# Mutations in a minibinder against an HNH endonuclease

The binder covers a patch of loops and adjoining helical residues on an HNH endonuclease from Peptostreptococcaceae, where hydrophobic side chains mix with polar groups. All structures and binding effects described here are computed, and none has been tested experimentally.

Target sequence: MPKVICKKIGCKKLIEKGINNGYCEEHKEFGQKLKKEAESYRLSNYNSYRRNSKETKFYNSKAWKDPKYGAKIAALTRDNYMCQHCLAKGIINHTNLEVHHIVPLKHDYSLGLELSNLVTLCRSCHKIADDKFKKYKIK

Starting binder sequence: NLMKKVIIKNLEGIKSENGKLAPLIKFLRSAELSNKDQIRIGKLLQEHRDSRGEEKKRIAQQIVDYIEEIKRR

In silico complex, binder last:
């Protein structure tokens, strides 16, 4: 059984890997308290939380991130590693690239891997596209 | 092809920096460019835009050299 050192600063106790979130029996309540505080922070800050299991599973999936067959690399390759909105303005930009979901992932996961729903954008164009989607959805 | 059109427009904007660009731009208008070639030329054009002085001249020559390589295929 592999053993690791307790995560509490200054503790040298050895424990089995994976037990008590990495804390020994003496410090497991400390670890639980930290876990509760982290969870509370994430719940109060919806936009900054990236540990939502469904969205996190999507971005970690082989179907998305595989460097040869994933949808991310397929979109980048189709778009010649260029921001498509900058390109439409006559500007060549291959820096700060992100693959944007035209229909956001949370609105329809069935479109998450569809190349027609993916476009390569720089960070600033990505923000503009996100803002336009929010505005368009307002009734 | 929008990327090729933008490449050509950017090359037109710098053609005074190297006399060989004008005929090469004419060649590119009718040429089919692979995705790899479009990416390479685009990156060089961005580097040229972000550079100055002697570095700009060297990058303009790199663009010429790369397009001449394409023409020789």
């Amino acid at each position: 059984m592999p053993k690791v050192i307790c995560k509490k600063i200054g503790c040298k106790k050895l424990i089995e890997k994976g037990i008590n979130n990495g804390y020994c029996e003496e410090h497991k309540e400390f670890g639980q308290k930290l876990k509760k505080e982290a969870e509370s922070y994430r719940l109060s800050n919806y936009n900054s939380y990236r540990r939502n299991s469904k969205e996190t599973k999507f971005y970690n999936s082989k179907a998305w991130k595989d460097p040869k067959y994933g949808a991310k690399i397929a979109a980048l390759t189709r778009d010649n590693y260029m921001c498509q909105h900058c390109l439409a303005k006559g500007i060549i930009n291959h820096t700060n690239l992100e693959v944007h979901h035209i229909v956001p992932l949370k609105h329809d996961y069935s479109l998450g891997l569809e190349l027609s729903n993916l476009v390569t954008l720089c960070r600033s164009c990505h923000k503009i596209a996100d803002d336009k989607f929010k505005k368009y959805k307002i009734k | 092809n929008l990327m090729k059109k933008v490449i050509i427009k950017n090359l037109e904007g710098i053609k005074s920096e190297n006399g060989k660009l004008a005929p090469l731009i004419k060649f590119l208008r009718s040429a089919e460019l692979s995705n790899k070639d479009q990416i390479r030329i685009g990156k060089l054009l961005q580097e040229h835009r972000d550079s100055r002085g002697e570095e700009k001249k060297r990058i303009a020559q790199q663009i010429v050299d790369y397009i001449e390589e394409i023409k020789r295929r």

From the binder's first helix, Leu2, Met3 and Val6 cover target Asn80, Met82, Leu87, Gly90 and Ile92. From its third helix, Ile39, Lys43, Leu45, Gln46 and Arg49 meet target Asn80, Ile92, Asn93 and His94. All mutations are in the binder.

## 1. Position 3

The first candidate changes methionine 3, which rests against target Asn80 and Met82, to alanine. Predicted affinity increases greatly, making this the running best. Ala3 keeps only the Met82 contact, and binder Asn35 gains a hydrogen bond to the target's Thr77 backbone. The smaller side chain may let the binder settle more comfortably.

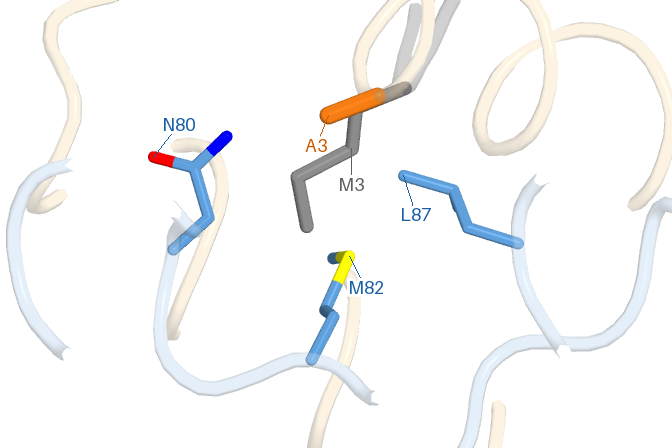
Methionine 3 (gray, old) to alanine (orange, new), with target Asn80, Met82 and Leu87 (blue). In every panel, a dashed line is a polar contact in that particular model; the text counts only contacts that most of the models share.

## 2. Position 7

Isoleucine 7, which grazes target Met82 and Ile92, is changed to methionine. This is predicted to weaken binding sharply. Met7 only brushes Ile92, and binder Asn35 loses its hydrogen bond, suggesting that branched isoleucine seats the helix better.

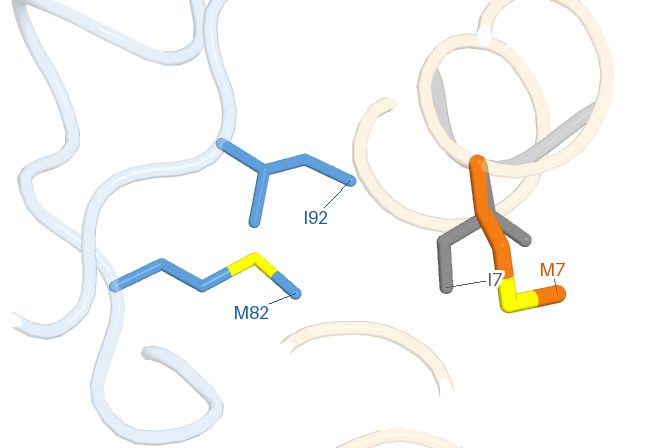
Isoleucine 7 to methionine, with target Met82 and Ile92.

## 3. Position 49

Mutating arginine 49 to tyrosine replaces a residue that hydrogen-bonds to the target's Ile92 backbone. Predicted affinity decreases steeply. Tyr49 finds no lasting contact, probably because its rigid ring cannot place a donor where flexible arginine does.

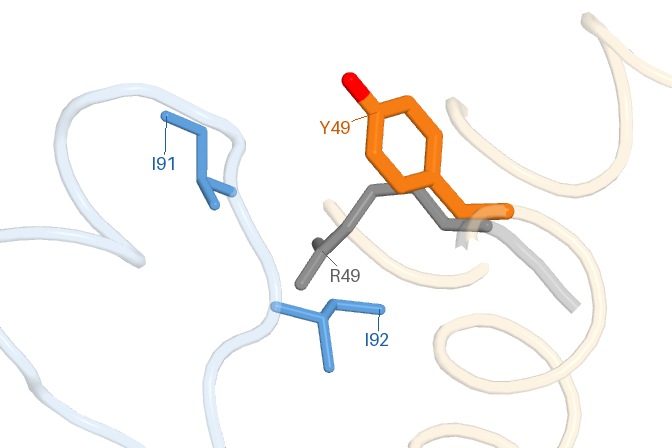
Arginine 49 to tyrosine, with target Ile91 and Ile92.

## 4. Position 7

This candidate changes isoleucine 7, at the edge of target Met82 and Ile92, to tyrosine. A large decrease in predicted affinity follows. Tyr7 presses against both residues, and binder Gln38 gains a hydrogen bond to target Asn80, so the contacts do not explain the loss.

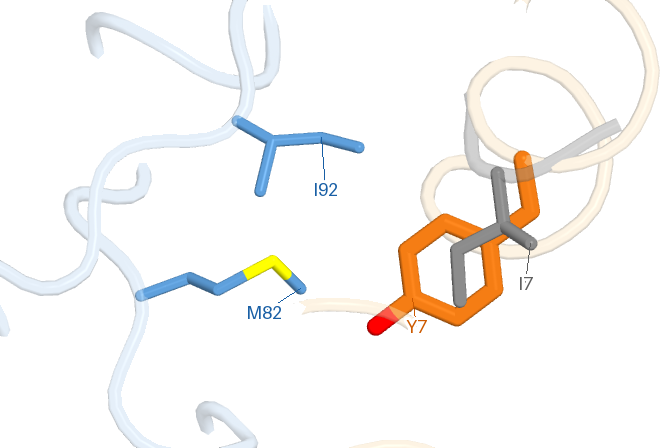
Isoleucine 7 to tyrosine, beside target Met82 and Ile92.

## 5. Positions 3, 7, 10 and 38

The mutations are alanine 3 to glutamine, isoleucine 7 to leucine, asparagine 10 to tyrosine and glutamine 38 to leucine. Ala3 sits on target Met82, while the others skim Asn80, Met82, Gly90 or Ile92. Predicted affinity decreases greatly. Gln3 hydrogen-bonds to target Asn80, and Leu7 and Tyr10 lie against Ile92, but binder Asn35 and Lys43 lose their hydrogen bonds to target Thr77 and His94. These losses may outweigh the gains.

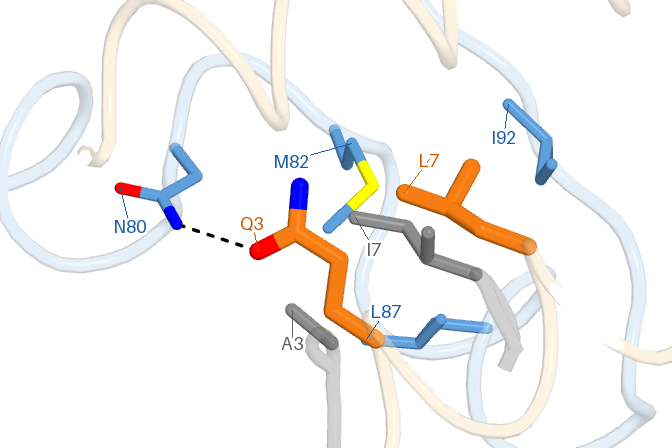
Alanine 3 to glutamine and isoleucine 7 to leucine, with target Asn80, Met82, Leu87 and Ile92.

## 6. Position 42

Glycine 42, in light contact with target Met82, Ile92 and His94, is mutated to isoleucine. Binding is predicted to weaken severely. No reliable bound arrangement emerges, plausibly because the helix lies too close to the target to admit a bulky side chain.

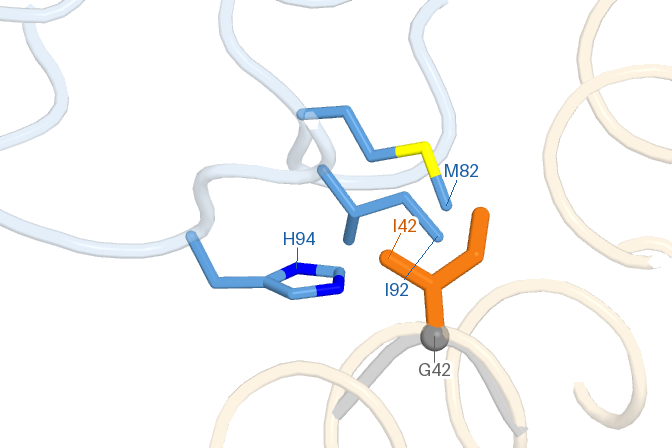
Glycine 42 to isoleucine, overlaid on the earlier pose with target Met82, Ile92 and His94.

## 7. Position 3

Changing alanine 3 to leucine enlarges the side chain touching target Met82. Predicted affinity decreases. Leu3 also reaches target Asn80, and binder Asn35 loses its hydrogen bond. Methionine and glutamine show the same pattern, suggesting that bulk here shifts the binder.

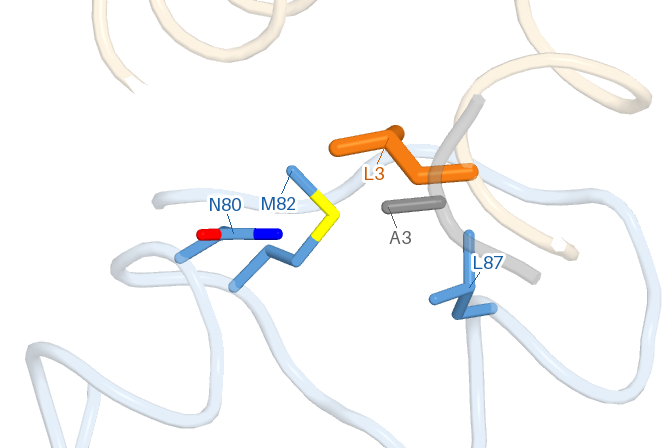
Alanine 3 to leucine, with target Asn80, Met82 and Leu87.

## 8. Position 49

Here arginine 49, the partner of the target's Ile92 backbone, changes to phenylalanine. The mutation is predicted to weaken binding greatly. The binder's placement becomes uncertain, consistent with a side chain that cannot donate the hydrogen bond.

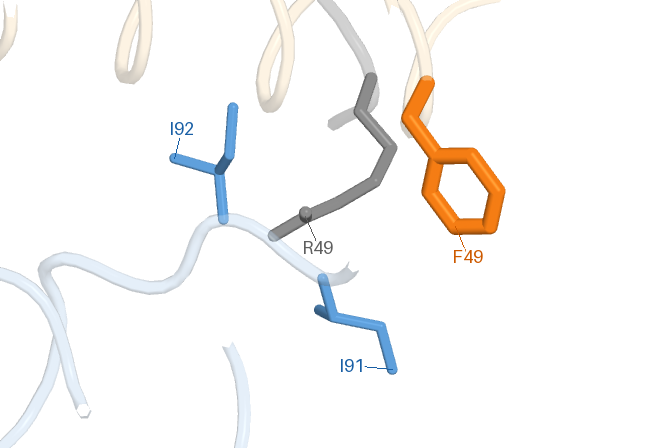
Arginine 49 to phenylalanine, with target Ile91 and Ile92.

## 9. Position 34

Serine 34, a loop residue without persistent target contact, is changed to threonine. Predicted affinity increases, and Thr34 joins Ala3 in the running best. Threonine makes no persistent contact either, so the gain may be indirect, perhaps through a stiffer loop.

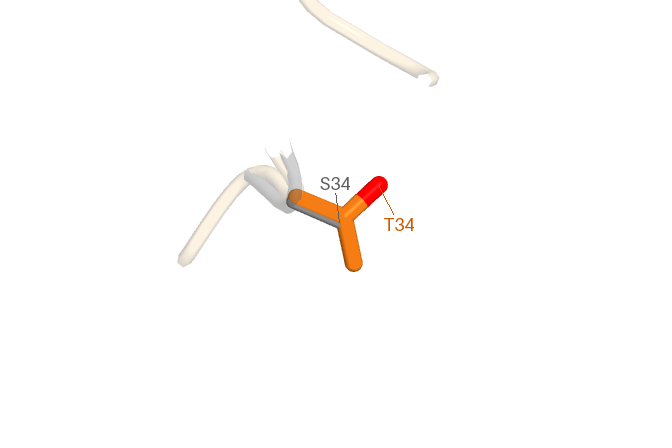
Serine 34 to threonine, with no target residue near enough to draw.

## 10. Positions 2, 42, 45 and 49

This candidate combines leucine 2 to glutamate, glycine 42 to threonine, leucine 45 to methionine and arginine 49 to aspartate. Leu2 contacts target Leu87, and the others gather around Ile92. Predicted affinity decreases sharply. The complex is poorly defined. Crowding at position 42 and loss of arginine's donor are plausible causes, though neither is isolated.

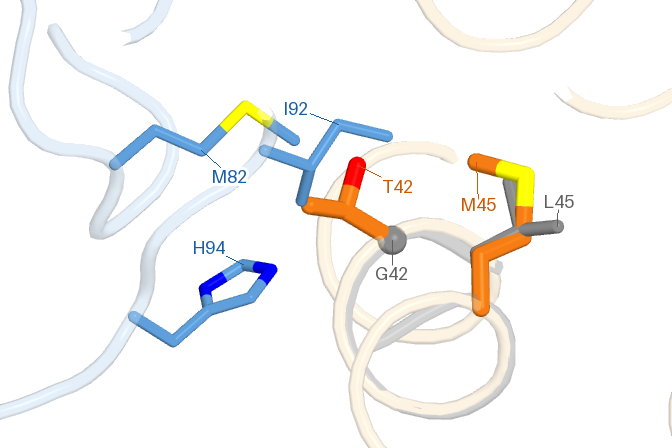
Glycine 42 to threonine and leucine 45 to methionine, overlaid on the earlier pose with target Met82, Ile92 and His94.

## 11. Position 49

Arginine 49, hydrogen-bonded to target Ile92, is mutated to isoleucine. The decrease in predicted affinity is large. No dependable pose results, suggesting that hydrophobicity cannot replace the backbone hydrogen bond.

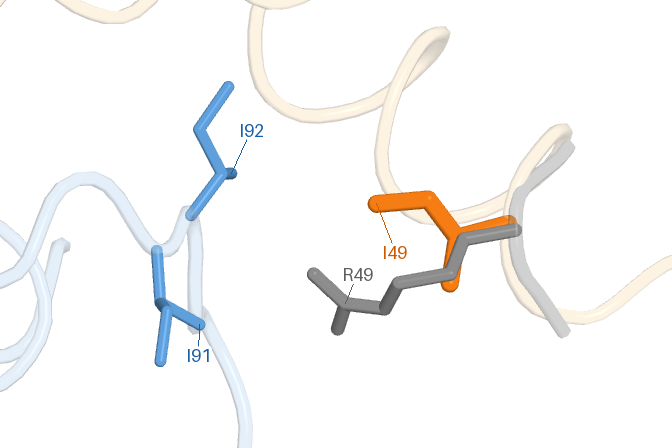
Arginine 49 to isoleucine, with target Ile91 and Ile92.

## 12. Position 10

Mutating asparagine 10 to histidine alters a residue that brushes target Gly90 and Ile92. This is predicted to weaken binding. His10 hydrogen-bonds to the Gly90 backbone and rests on Ile92, apparent gains that leave the result unexplained.

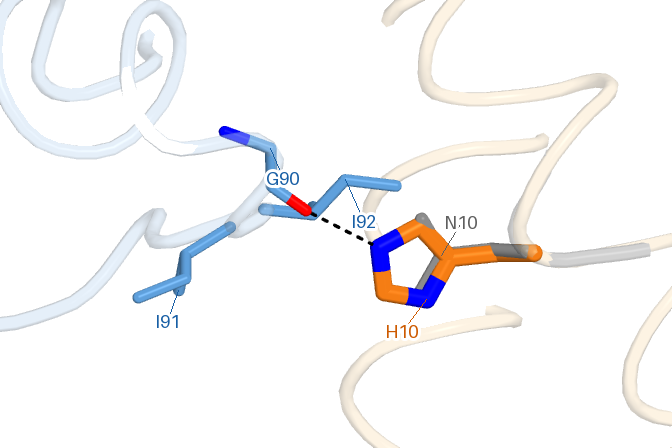
Asparagine 10 to histidine, with target Gly90, Ile91 and Ile92.

## 13. Positions 3, 7, 42 and 49

Alanine 3 to lysine, isoleucine 7 to leucine, glycine 42 to glutamine and arginine 49 to glutamine together alter residues facing target Met82, Ile92 and His94. Predicted affinity decreases greatly. The binder cannot be placed reliably, possibly because two small residues grow while the donor at position 49 shortens.

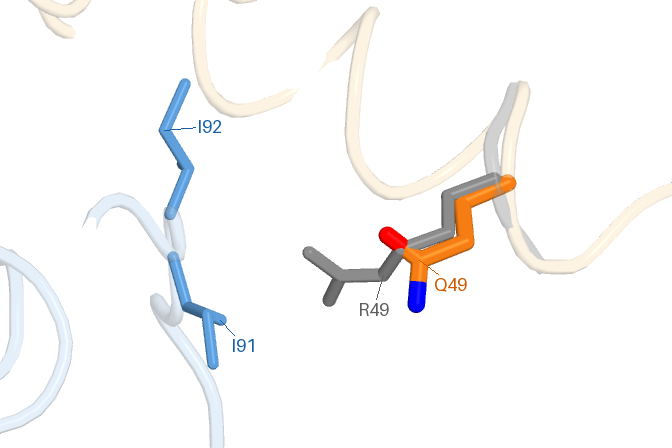
Arginine 49 to glutamine, overlaid on the earlier pose with target Ile91 and Ile92.

## 14. Positions 2, 6, 39 and 46

The mutations are leucine 2 to lysine, valine 6 to isoleucine, isoleucine 39 to serine and glutamine 46 to lysine. Leu2 and Val6 share target Leu87, Ile39 covers target Asn80 and Tyr81, and Gln46 hydrogen-bonds to target His94 and Thr95. Binding is predicted to weaken steeply. With no trustworthy pose, disrupted packing and hydrogen bonding remain only likely explanations.

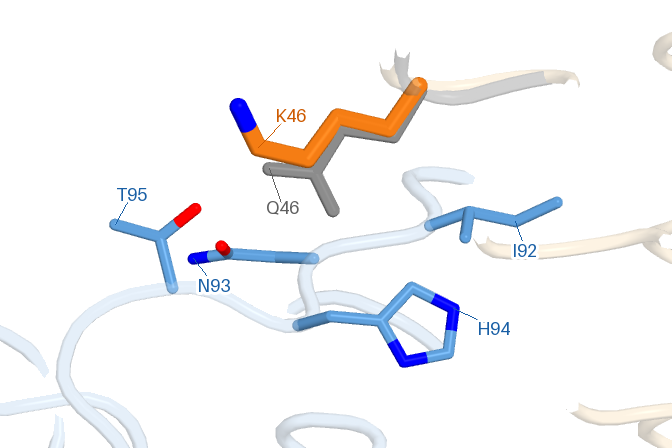
Glutamine 46 to lysine, overlaid on the earlier pose with target Ile92 through Thr95.

## 15. Positions 3, 39, 43 and 49

This candidate changes alanine 3 to serine, isoleucine 39 to methionine, lysine 43 to phenylalanine and arginine 49 to lysine. The original residues touch target Asn80, Tyr81, Met82, Ile92 and His94. Predicted affinity decreases severely. The bound geometry is uncertain, and positive charge at position 49 appears insufficient in this combination.

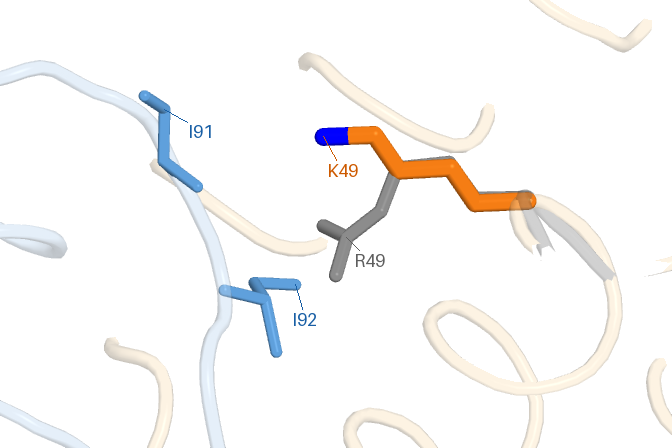
Arginine 49 to lysine, overlaid on the earlier pose with target Ile91 and Ile92.

## 16. Positions 10, 35, 39 and 46

Asparagine 10 to tyrosine accompanies asparagine 35 to leucine, isoleucine 39 to serine and glutamine 46 to asparagine. Asn10 grazes the target and Ile39 rests on it, while Asn35 and Gln46 supply hydrogen bonds to target Thr77, His94 and Thr95. The set is predicted to weaken binding greatly. No clear pose emerges; among other possibilities, the shorter Asn46 may miss its partners.

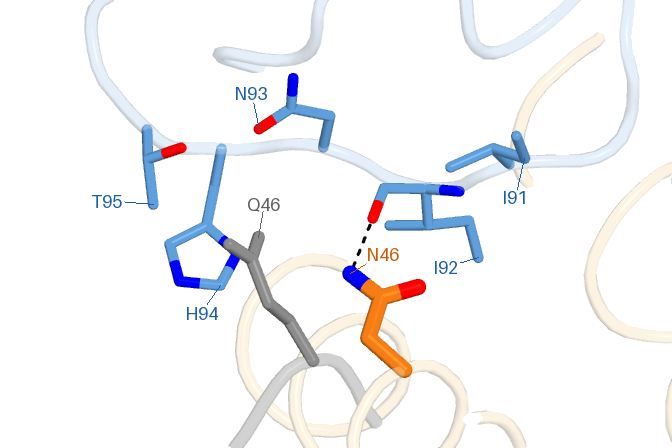
Glutamine 46 to asparagine, with target Ile91 through Thr95.

## 17. Position 2

Leucine 2, which leans on target Leu87, is changed to glycine. Predicted affinity decreases. Gly2 holds no stable contact, and a new hydrogen bond from binder Asn1 to target Asn80 apparently fails to offset the lost hydrophobic packing.

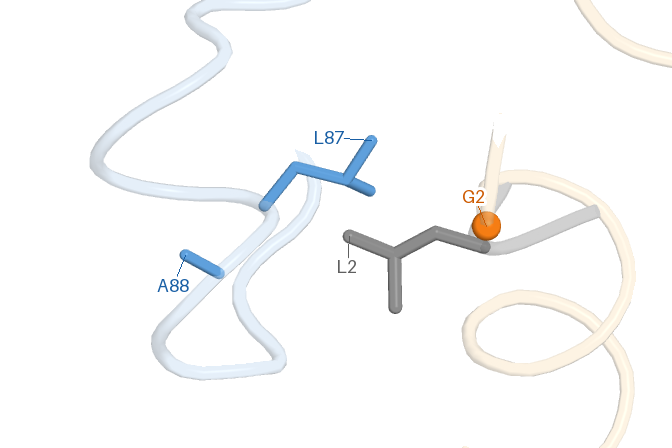
Leucine 2 to glycine, with target Leu87 and Ala88.

## 18. Positions 38, 39, 43 and 47

The mutations are glutamine 38 to phenylalanine, isoleucine 39 to proline, lysine 43 to arginine and glutamate 47 to lysine. Gln38 skims target Asn80 and Met82, Ile39 covers target Asn80 and Tyr81, Lys43 engages target His94, and Glu47 lacks a regular partner. Together they are predicted to strengthen binding, giving a new running best.

Phe38 and Pro39 both lie against Asn80, Arg43 preserves the His94 contacts, and Lys47 stays unengaged. Binder Asn35 trades its hydrogen bond for packing against target Thr77. The two rings may fit better around Asn80, but no single mutation can be credited.

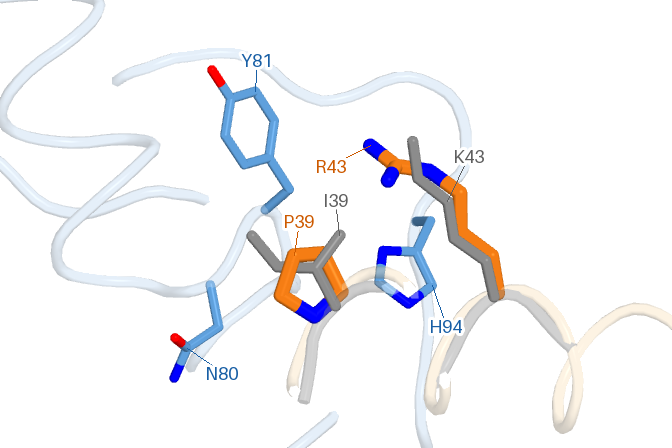
Isoleucine 39 to proline and lysine 43 to arginine, with target Asn80, Tyr81 and His94.

## What the predictions favor

The best design overall carries Ala3, Thr34, Phe38, Pro39, Arg43 and Lys47. Its interface is modeled with confidence, and its predicted affinity is far above that of the start.

Final binder sequence: NLAKKVIIKNLEGIKSENGKLAPLIKFLRSAELTNKDFPRIGRLLQKHRDSRGEEKKRIAQQIVDYIEEIKRR

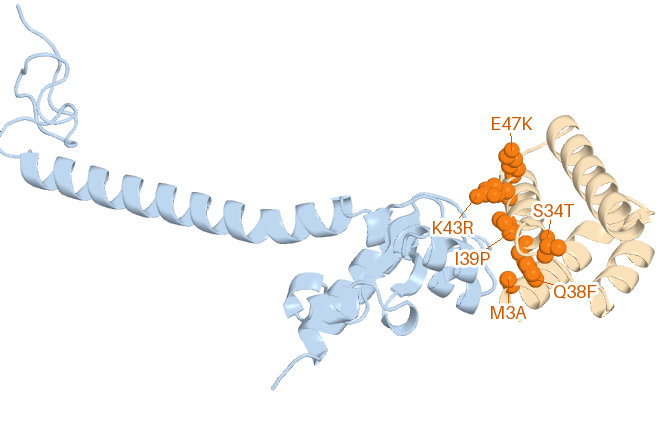
The final complex, with the target pale blue, the binder pale orange and mutated side chains as orange spheres.

The predictions favor hydrophobic cover of target Leu87 and Ile92, supplied by binder Leu2, Val6 and Leu45. Beside it, long polar side chains engage the target's loop: binder Arg49 bonds to the Ile92 backbone, and Gln46 to His94 and Thr95, while Arg43 also holds His94. Single mutations support Leu2 and Arg49; the case for the others rests on contacts and combined changes.

Within the binder, the predictions also favor small residues at positions 3 and 42, isoleucine at 7, threonine at 34 and, as part of a group, Phe38 and Pro39 against target Asn80. They disfavor aromatic or aliphatic replacements for Arg49, bulk at 3 or 42, and the rings tried at 7 and 10, where added contacts come with lower predicted affinity.